Q: The target is a DUF934 domain-containing protein from Rhodobacterales.

Target sequence: MTQIVTSAGFTPDKFADAPLVSLAEYQGTGALLMSLEDEISEVAGHFDTLNLIVVPFPKSADGRGFSIARSLRELGFSGYLRARGHVLVDQFRAALRCGFDDVEISGEQAQRNPEAQWRAVPFDQSYQTRITNRDARP

Starting nanobody: QGQLVESGGGLVQPGGSLRLSCADAGDNFRYFNMAWYRQAPGKERELVARITIDGSTEYADFVKGRFTISRDNAKSTLYLQMNSLKPEDTAMYYCARENHYRLRAVYWGQGTRVTVSA

Predicted complex (target, then binder):
């Protein structure tokens, strides 16, 4: 079982019942599980129907997920953006700064890094505010 | 990405009530925050109410308890119950899909007209 982490701590998964599919299988319903090799411009073609994009973090040292999140936000994705996998507590602030809304970790990691550790990481509201105001175009 | 279709508008006397509906033809209704906006002649479009995918609600200050937003995910329908209507509420009312990140509409319906006059 996985755990969703936000700046408010551990939360229920708002998308628990949404089908999670690959880009090749996405048909306008459910949520997208990206490959790190997916073309960002192709994903952008689905922004009108997507409200959750999940970006995999196969290793904590793999920085491609952060670059992907920044690119998705720059192209105007305004739904939920989730980092899934090996995200360290020390990386949580950077993930939020790149545009992720939450992180999905394993139950094993949630036991090792309980909610209080994630809540101790400061949230940079000025970054979220600047992105929201600049990207608020129809 | 189905169309949003508003209904329930009309002419009503001050103090009256109307119930607006917004049907979402797409399959993604339950995964979006939803909102009602309005636009009076010569004015900018403004938020009336929003409801999150979790059911939390927010109302513009001018609503002052007179309107209630609700959603029915099984019917893919958004509602606005409008009570104690005033002439100032006269406007075109729009249903919108919003997302969490920007708190702004990403898709709009065609609108339904509400006219409040004696």
């Amino acid at each position: 079982m996985t755990q969703i982490v936000t700046s408010a701590g551990f939360t229920p998964d708002k998308f628990a019942d949404a089908p999670l599919v690959s880009l090749a299988e996405y048909q306008g319903t459910g949520a997208l599980l990206m490959s790190l090799e997916d073309e960002i411009s192709e994903v952008a073609g689905h922004f009108d129907t997507l409200n959750l994009i999940v970006v995999p973090f196969p290793k904590s040292a793999d920085g491609r997920g952060f670059s992907i999140a920044r690119s998705l936000r720059e192209l105007g994705f305004s739904g939920y953006l989730r980092a899934r996998g090996h995200v360290l507590v020390d990386q949580f602030r950077a993930a939020l700064r790149c545009g992720f809304d939450d992180v999905e970790i394993s139950g094993e990691q949630a036991q090792r890094n309980p909610e209080a550790q994630w809540r101790a990481v400061p949230f940079d509201q000025s970054y979220q505010t600047r992105i929201t105001n600049r990207d608020a175009r129809p | 990405q189905g169309q949003l279709v508003e209904s329930g508008g009309g002419l009503v006397q001050p103090g009256g009530s109307l119930r607006l509906s917004c049907a979402d033809a797409g399959d993604n209704f339950r995964y979006f925050n939803m909102a009602w906006y309005r636009q009076a002649p010569g004015k900018e479009r403004e938020l009336v109410a929003r409801i999150t995918i979790d059911g939390s609600t927010e109302y513009a200050d001018f609503v002052k308890g007179r309107f209630t937003i609700s959603r029915d995910n099984a019917k893919s329908t958004l509602y606005l119950q409008m009570n104690s209507l005033k002439p100032e509420d006269t406007a075109m009312y729009y249903c919108a899909r919003e997302n969490h990140y920007r708190l702004r509409a990403v898709y709009w319906g065609q609108g339904t007209r509400v006219t409040v006059s004696a």

A: All structures and binding outcomes here are predictions, with no measurements behind them.

Q: What happens in the first trial, with D27S and Y31F in the binder's CDR1 and Y101D and R102H in CDR3?

A: The set is predicted to impair binding. In the starting design, binder Asp27 touches target Thr29, binder Tyr31 touches target Phe15 and Ala18, and binder Arg102 touches target Ser78. Binder Tyr101 lies against target Arg73, Ser78 and Ile131, a surface that a short aspartate may cover poorly. The variant cannot be placed reliably, however, so its contacts are unknown.

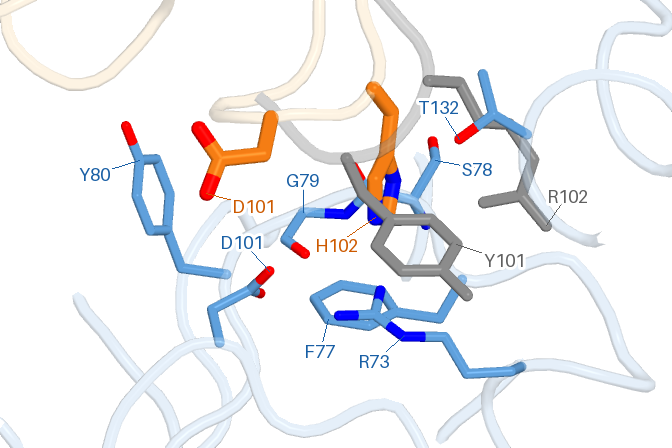
Y101D and R102H are overlaid on the earlier pose, with old side chains gray, new ones orange, and target residues including Arg73 and Ser78 blue. These views use one predicted model apiece and draw its polar contacts as dashes; only those that persist from model to model count as bonds in the text.

Q: What about Y31F with T52N, H100Y and R102G?

A: These are predicted to impair binding greatly. They remove the hydroxyl of binder Tyr31, the side chain of binder Arg102, and the binder His100 ring, which contacts target Tyr80 and Asp101. Binder Thr52, in CDR2, has no consistent contact to lose. With no dependable pose, the cause stays open.

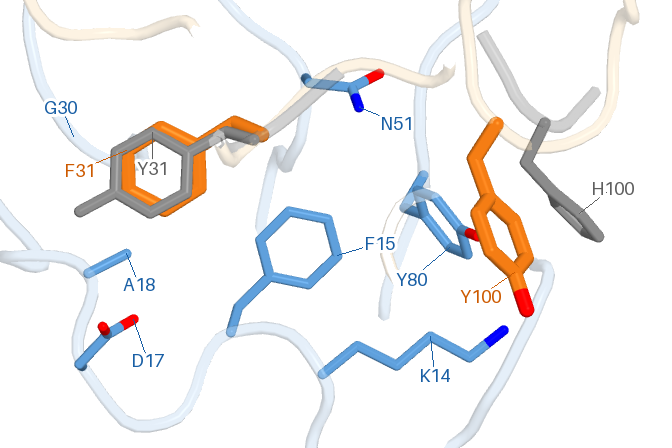
Y31F and H100Y are overlaid on the earlier pose, with target Phe15, Ala18 and Tyr80.

Q: And Y31S, Y101W and V106Y?

A: They too are predicted to impair binding severely. The binder loses a ring at 31 and gains bulk at 101 and 106, where valine only grazes target Ser78. Lost packing or crowding could be responsible, but the pose is too uncertain to tell.

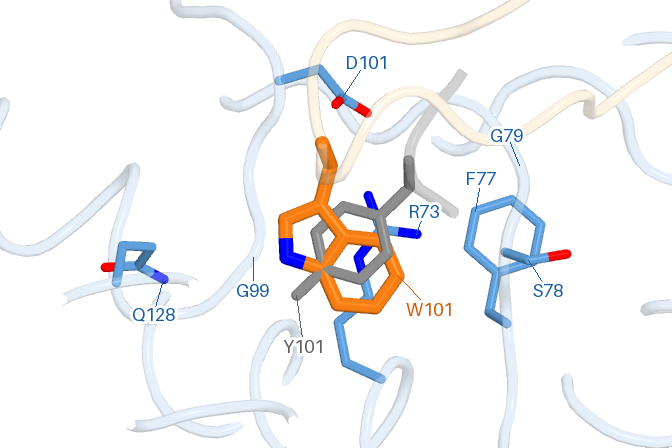
Y101W is shown with target Arg73, Ser78 and Asp101.

Q: How do N99Q, H100Y and L103N, all in CDR3, fare?

A: They are predicted to improve binding, and this variant becomes the working design. Binder Asn99 hydrogen-bonds to target Ser78; glutamine, one methylene longer, instead reaches the backbone of target Phe47 and Leu50. Binder Tyr100 loses histidine's hydrogen bond to target Asp101, but keeps the packing against target Tyr80 and Asp101 and pairs its backbone with that of target Ser78. Binder residue 103 makes no lasting contact in either form. The new backbone bonds may anchor the loop better, though no single mutation can take the credit.

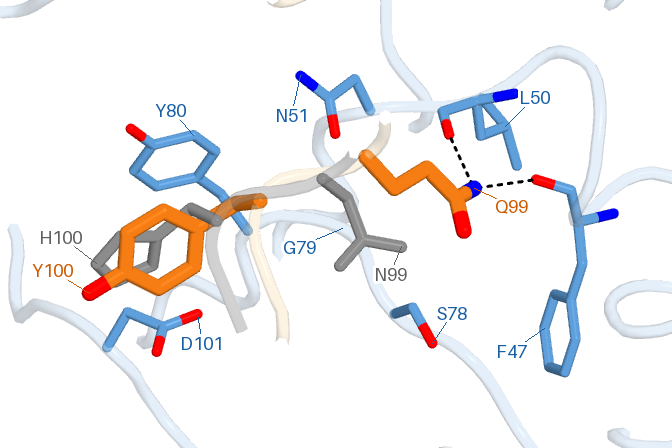
N99Q and H100Y are shown with target Phe47, Leu50, Ser78 and Tyr80.

Q: On that design, what do I53Y, Y100W and V106N do?

A: They are predicted to impair binding sharply, and no reliable pose emerges. Binder Ile53 rests on target Phe15, and binder Val106 now rests on target Asp48. Larger rings at 53 and 100, or a polar amide at 106, may fit poorly, but the effects cannot be separated.

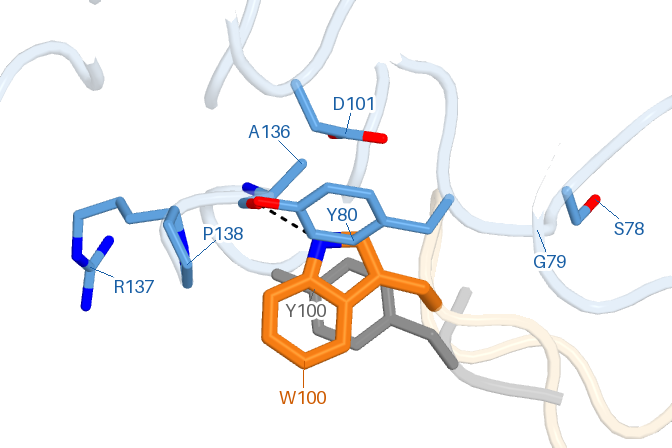
Y100W is shown with target Ser78, Tyr80 and Asp101.

Q: What comes of D27Y, Y31K, I53L and Y101A?

A: Together they are predicted to impair binding greatly. Two binder rings disappear: Tyr31, now against target Ala18, Pro19 and Gly30, and Tyr101, against target Arg73 and Ser78. The side chains facing target Thr29 and Phe15 change too. Lost packing is plausible, though there is no trustworthy pose to confirm it.

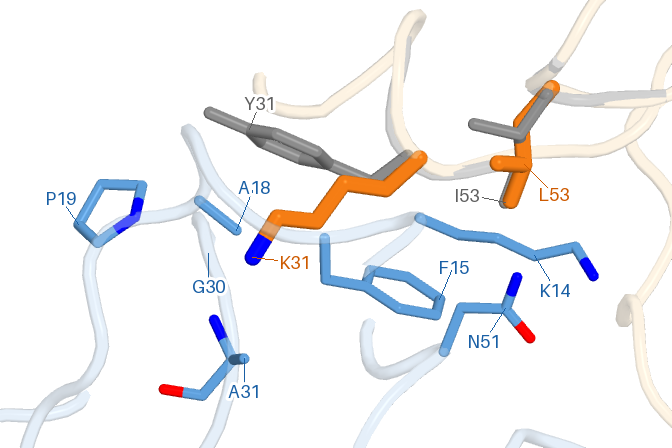
Y31K and I53L are overlaid on the earlier pose, with target Phe15, Ala18 and Pro19.

Q: What does N28D, in CDR1, do alone?

A: It is predicted to impair binding. Binder Asn28 hydrogen-bonds to the backbone of target Gly28, Gly30 and Thr49, and aspartate keeps only the Gly30 bond. An amide can donate hydrogen bonds to backbone carbonyls while a carboxylate cannot, which probably explains the loss.

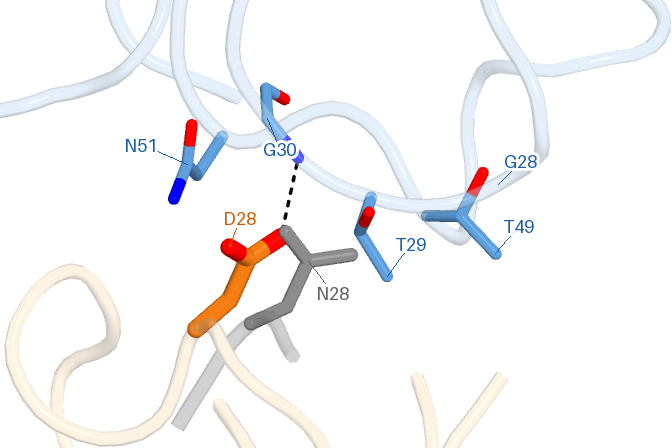
N28D is shown with target Gly28, Gly30 and Thr49.

Q: And Y101R alone?

A: This mutation is also predicted to impair binding. Binder Arg101 gains a salt bridge to target Asp101 and a hydrogen bond to the backbone of target Gly99, but brings its positive charge near target Arg73. Elsewhere, binder Arg104 loses its salt bridge to target Asp48, and binder Asn28 its bond to target Thr49. These costs seem to outweigh the gains.

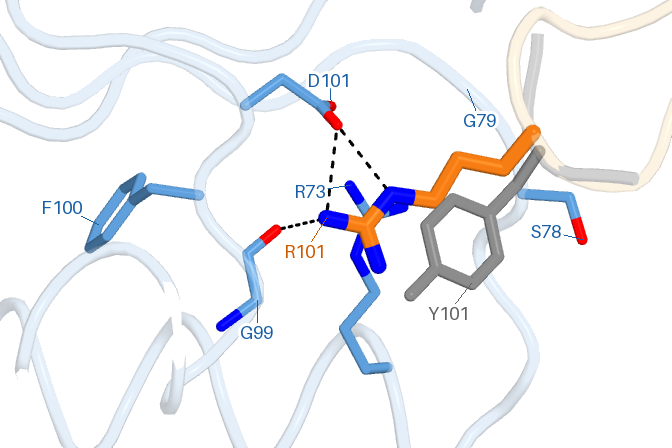
Y101R is shown with target Arg73, Gly99 and Asp101.

Q: What if N28D and Y101R come with F32W and E98L?

A: The combination is predicted to improve binding, so all four enter the working design. Binder Asp28 and Arg101 make the same contacts as they do singly. Binder Trp32 lies on target Thr49, Leu50 and Asn51, as phenylalanine does, but offers a broader ring. Binder Leu98 only brushes target Asn51, like the glutamate it replaces, but carries no charge. Since the other two mutations are unfavorable alone, F32W, E98L or an interplay among the four presumably makes the difference.

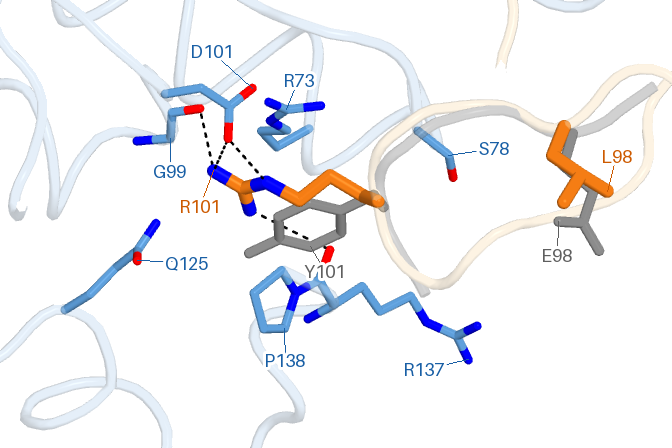
Y101R and E98L are shown with target Arg73, Ser78, Gly99 and Asp101.

Q: How does Y31L compare with that?

A: Predicted binding is about the same, and the working design keeps tyrosine. Leucine gives up hydrogen bonds to the backbone of target Ala16 and Ala18, but still touches target Phe15 and Ala18 and adds target Gly30 and Ala31. The extra packing may offset the lost bonds, so a ring seems dispensable here.

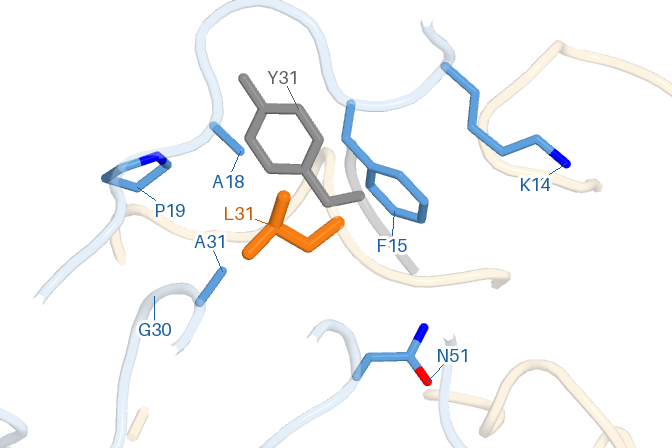
Y31L is shown with target Phe15, Ala18, Gly30 and Ala31.

Q: What about the reversal R101Y?

A: Restoring tyrosine is predicted to impair binding greatly. It keeps the backbone bond to target Ser78 and gains a hydrogen bond to target Gln128, but the salt bridge to target Asp101 and the bond to target Gly99 vanish. Binder Tyr100 also loses contact with target Asp101. Arginine stays, and its value evidently depends on the residues at binder positions 28, 32 or 98, since the earlier background favors tyrosine.

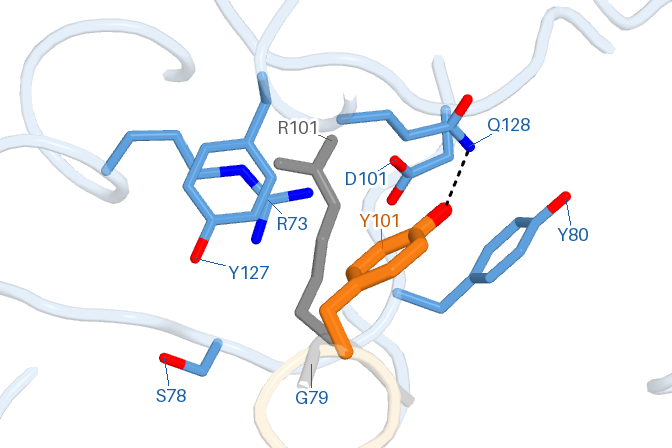
R101Y is shown with target Ser78, Asp101 and Gln128.

Q: What is the effect of D28E, Y31H and Y100F?

A: They leave predicted binding essentially unchanged and are not kept. Binder Glu28 retains the bond to target Gly30 and adds one to target Thr29. Binder His31 still touches target Phe15 and Ala18, and binder Phe100 still meets target Tyr80 and Asp101, although binder Trp32 slips off target Thr49 and Leu50. Small gains and losses may cancel.

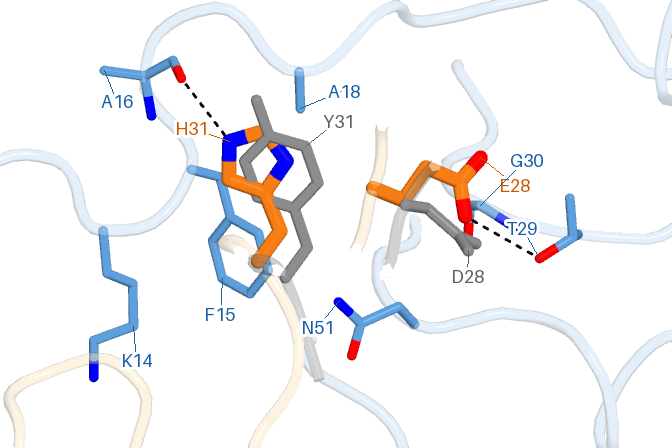
Y31H and D28E are shown with target Phe15, Ala18, Thr29 and Gly30.

Q: And R102G by itself?

A: It is predicted to improve binding and joins the working design. Neither residue holds a steady contact with the target here, so direct contacts do not explain the result. Glycine may let CDR3 settle more easily, or help by removing a positive charge. Elsewhere, binder Asp28 gains a hydrogen bond to target Thr29, while target Lys14 gains packing from binder Ile53 and a salt bridge from binder Asp54.

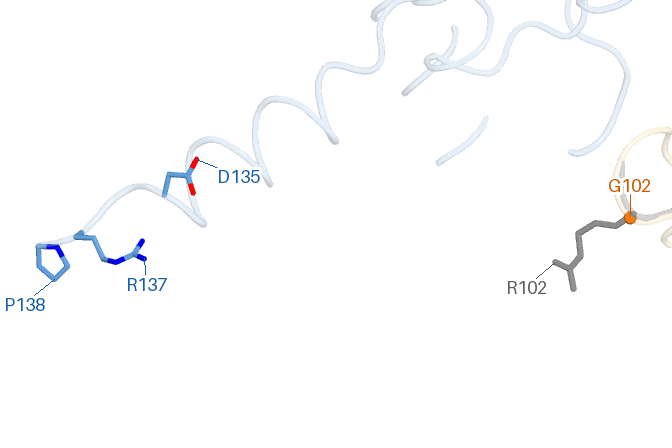
R102G is shown with target Asp135, Arg137 and Pro138.

Q: What does V106Y do on its own?

A: The mutation is predicted to impair binding severely. Tyrosine keeps valine's contact with target Asp48 and even adds hydrogen bonds to the backbone of target Asp48 and Thr49. However, binder Gln99 loses its bonds to target Phe47 and Gly79, and binder Asp28 its bond to target Thr29. The large ring may make its own contacts at the expense of more useful ones.

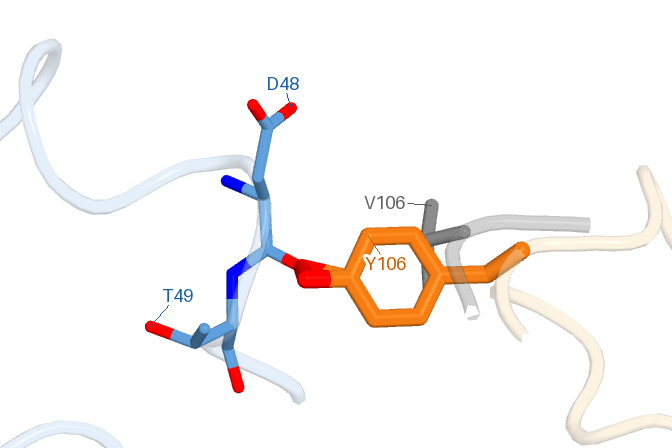
V106Y is shown with target Asp48 and Thr49.

Q: How does the trial with Y31V, W32Y and R101H turn out?

A: These mutations are predicted to impair binding greatly, and the pose shifts. Binder Val31 leaves target Phe15 and Ala18 for target Gly30. Binder Tyr32 bonds to the backbone of target Thr49 but packs only against target Asn51. Binder His101 makes a hydrogen bond to target Asp101 in place of the salt bridge. All three side chains are smaller and may no longer span their patches.

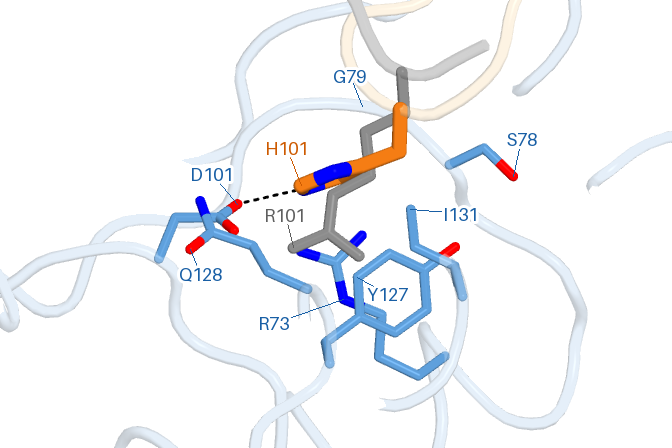
R101H is shown with target Ser78, Asp101, Tyr127 and Gln128.

Q: And Y31P, R101Y and V106W?

A: This set is predicted to impair binding heavily, with no credible pose. It repeats the unfavorable reversal at binder position 101 and again puts a large ring at 106. Proline also constrains CDR1 and cannot donate tyrosine's hydrogen bonds to target Ala16 and Ala18. Any of these could contribute.

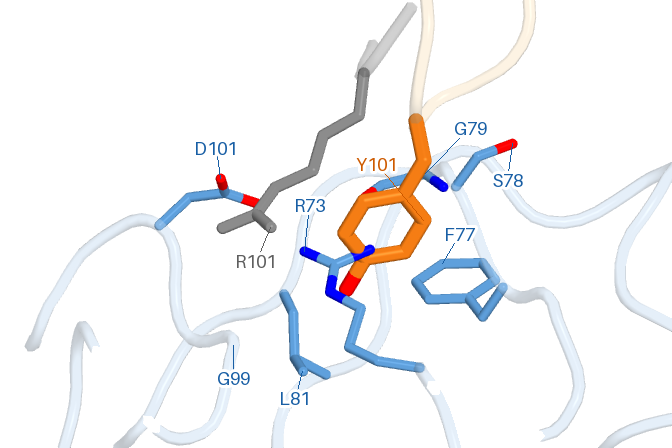
R101Y is overlaid on the earlier pose, with target Arg73, Gly99 and Asp101.

Q: Which design is best overall?

A: It is the working design carrying N28D, F32W, E98L, N99Q, H100Y, Y101R, R102G and L103N. Together these are predicted to improve binding greatly over the start, with moderate confidence in the modelled interface.

Final sequence: QGQLVESGGGLVQPGGSLRLSCADAGDDFRYWNMAWYRQAPGKERELVARITIDGSTEYADFVKGRFTISRDNAKSTLYLQMNSLKPEDTAMYYCARLQYRGNRAVYWGQGTRVTVSA

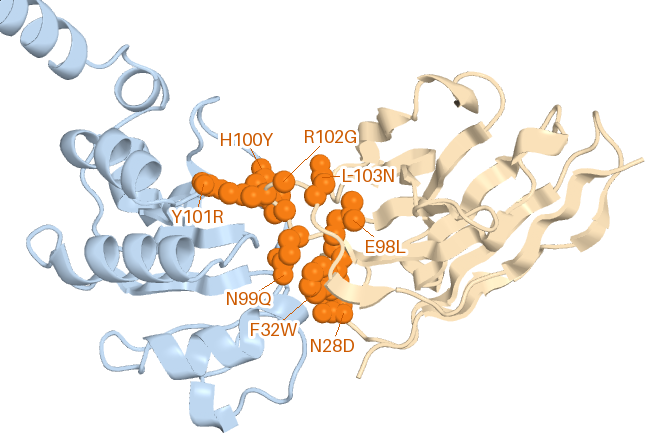
The whole final complex shows the target in pale blue, the binder in pale orange, and side chains that differ from the start as orange spheres.

Q: What does this target want from a binder?

A: The predictions favor a CDR3 that engages the target's backbone. Binder Gln99 reaches target Phe47 and Gly79, while binder residues 100 and 101 pair with target Ser78. Tyrosine at 100, or perhaps phenylalanine, covers target Tyr80. Arginine at 101 bridges to target Asp101, but is favored only in the background with binder Asp28, Trp32 and Leu98. Glycine is preferred to arginine at 102.

In CDR1, the favored designs have a hydrogen-bonding residue at 28 facing target Thr29 and Gly30, and a broad ring at 32 over target Thr49, Leu50 and Asn51. Binder position 31 suits a side chain that reaches target Phe15 and Ala18, as tyrosine, leucine and histidine do. Salt bridges from binder Asp54 to target Lys14 and binder Arg104 to target Asp48 round out the interface, along with packing from binder Ile53.

The predictions argue against replacing binder Val106 with a large ring, shrinking binder residues 31, 32 and 101 together, or assuming that an added hydrogen bond or salt bridge helps regardless of what it displaces.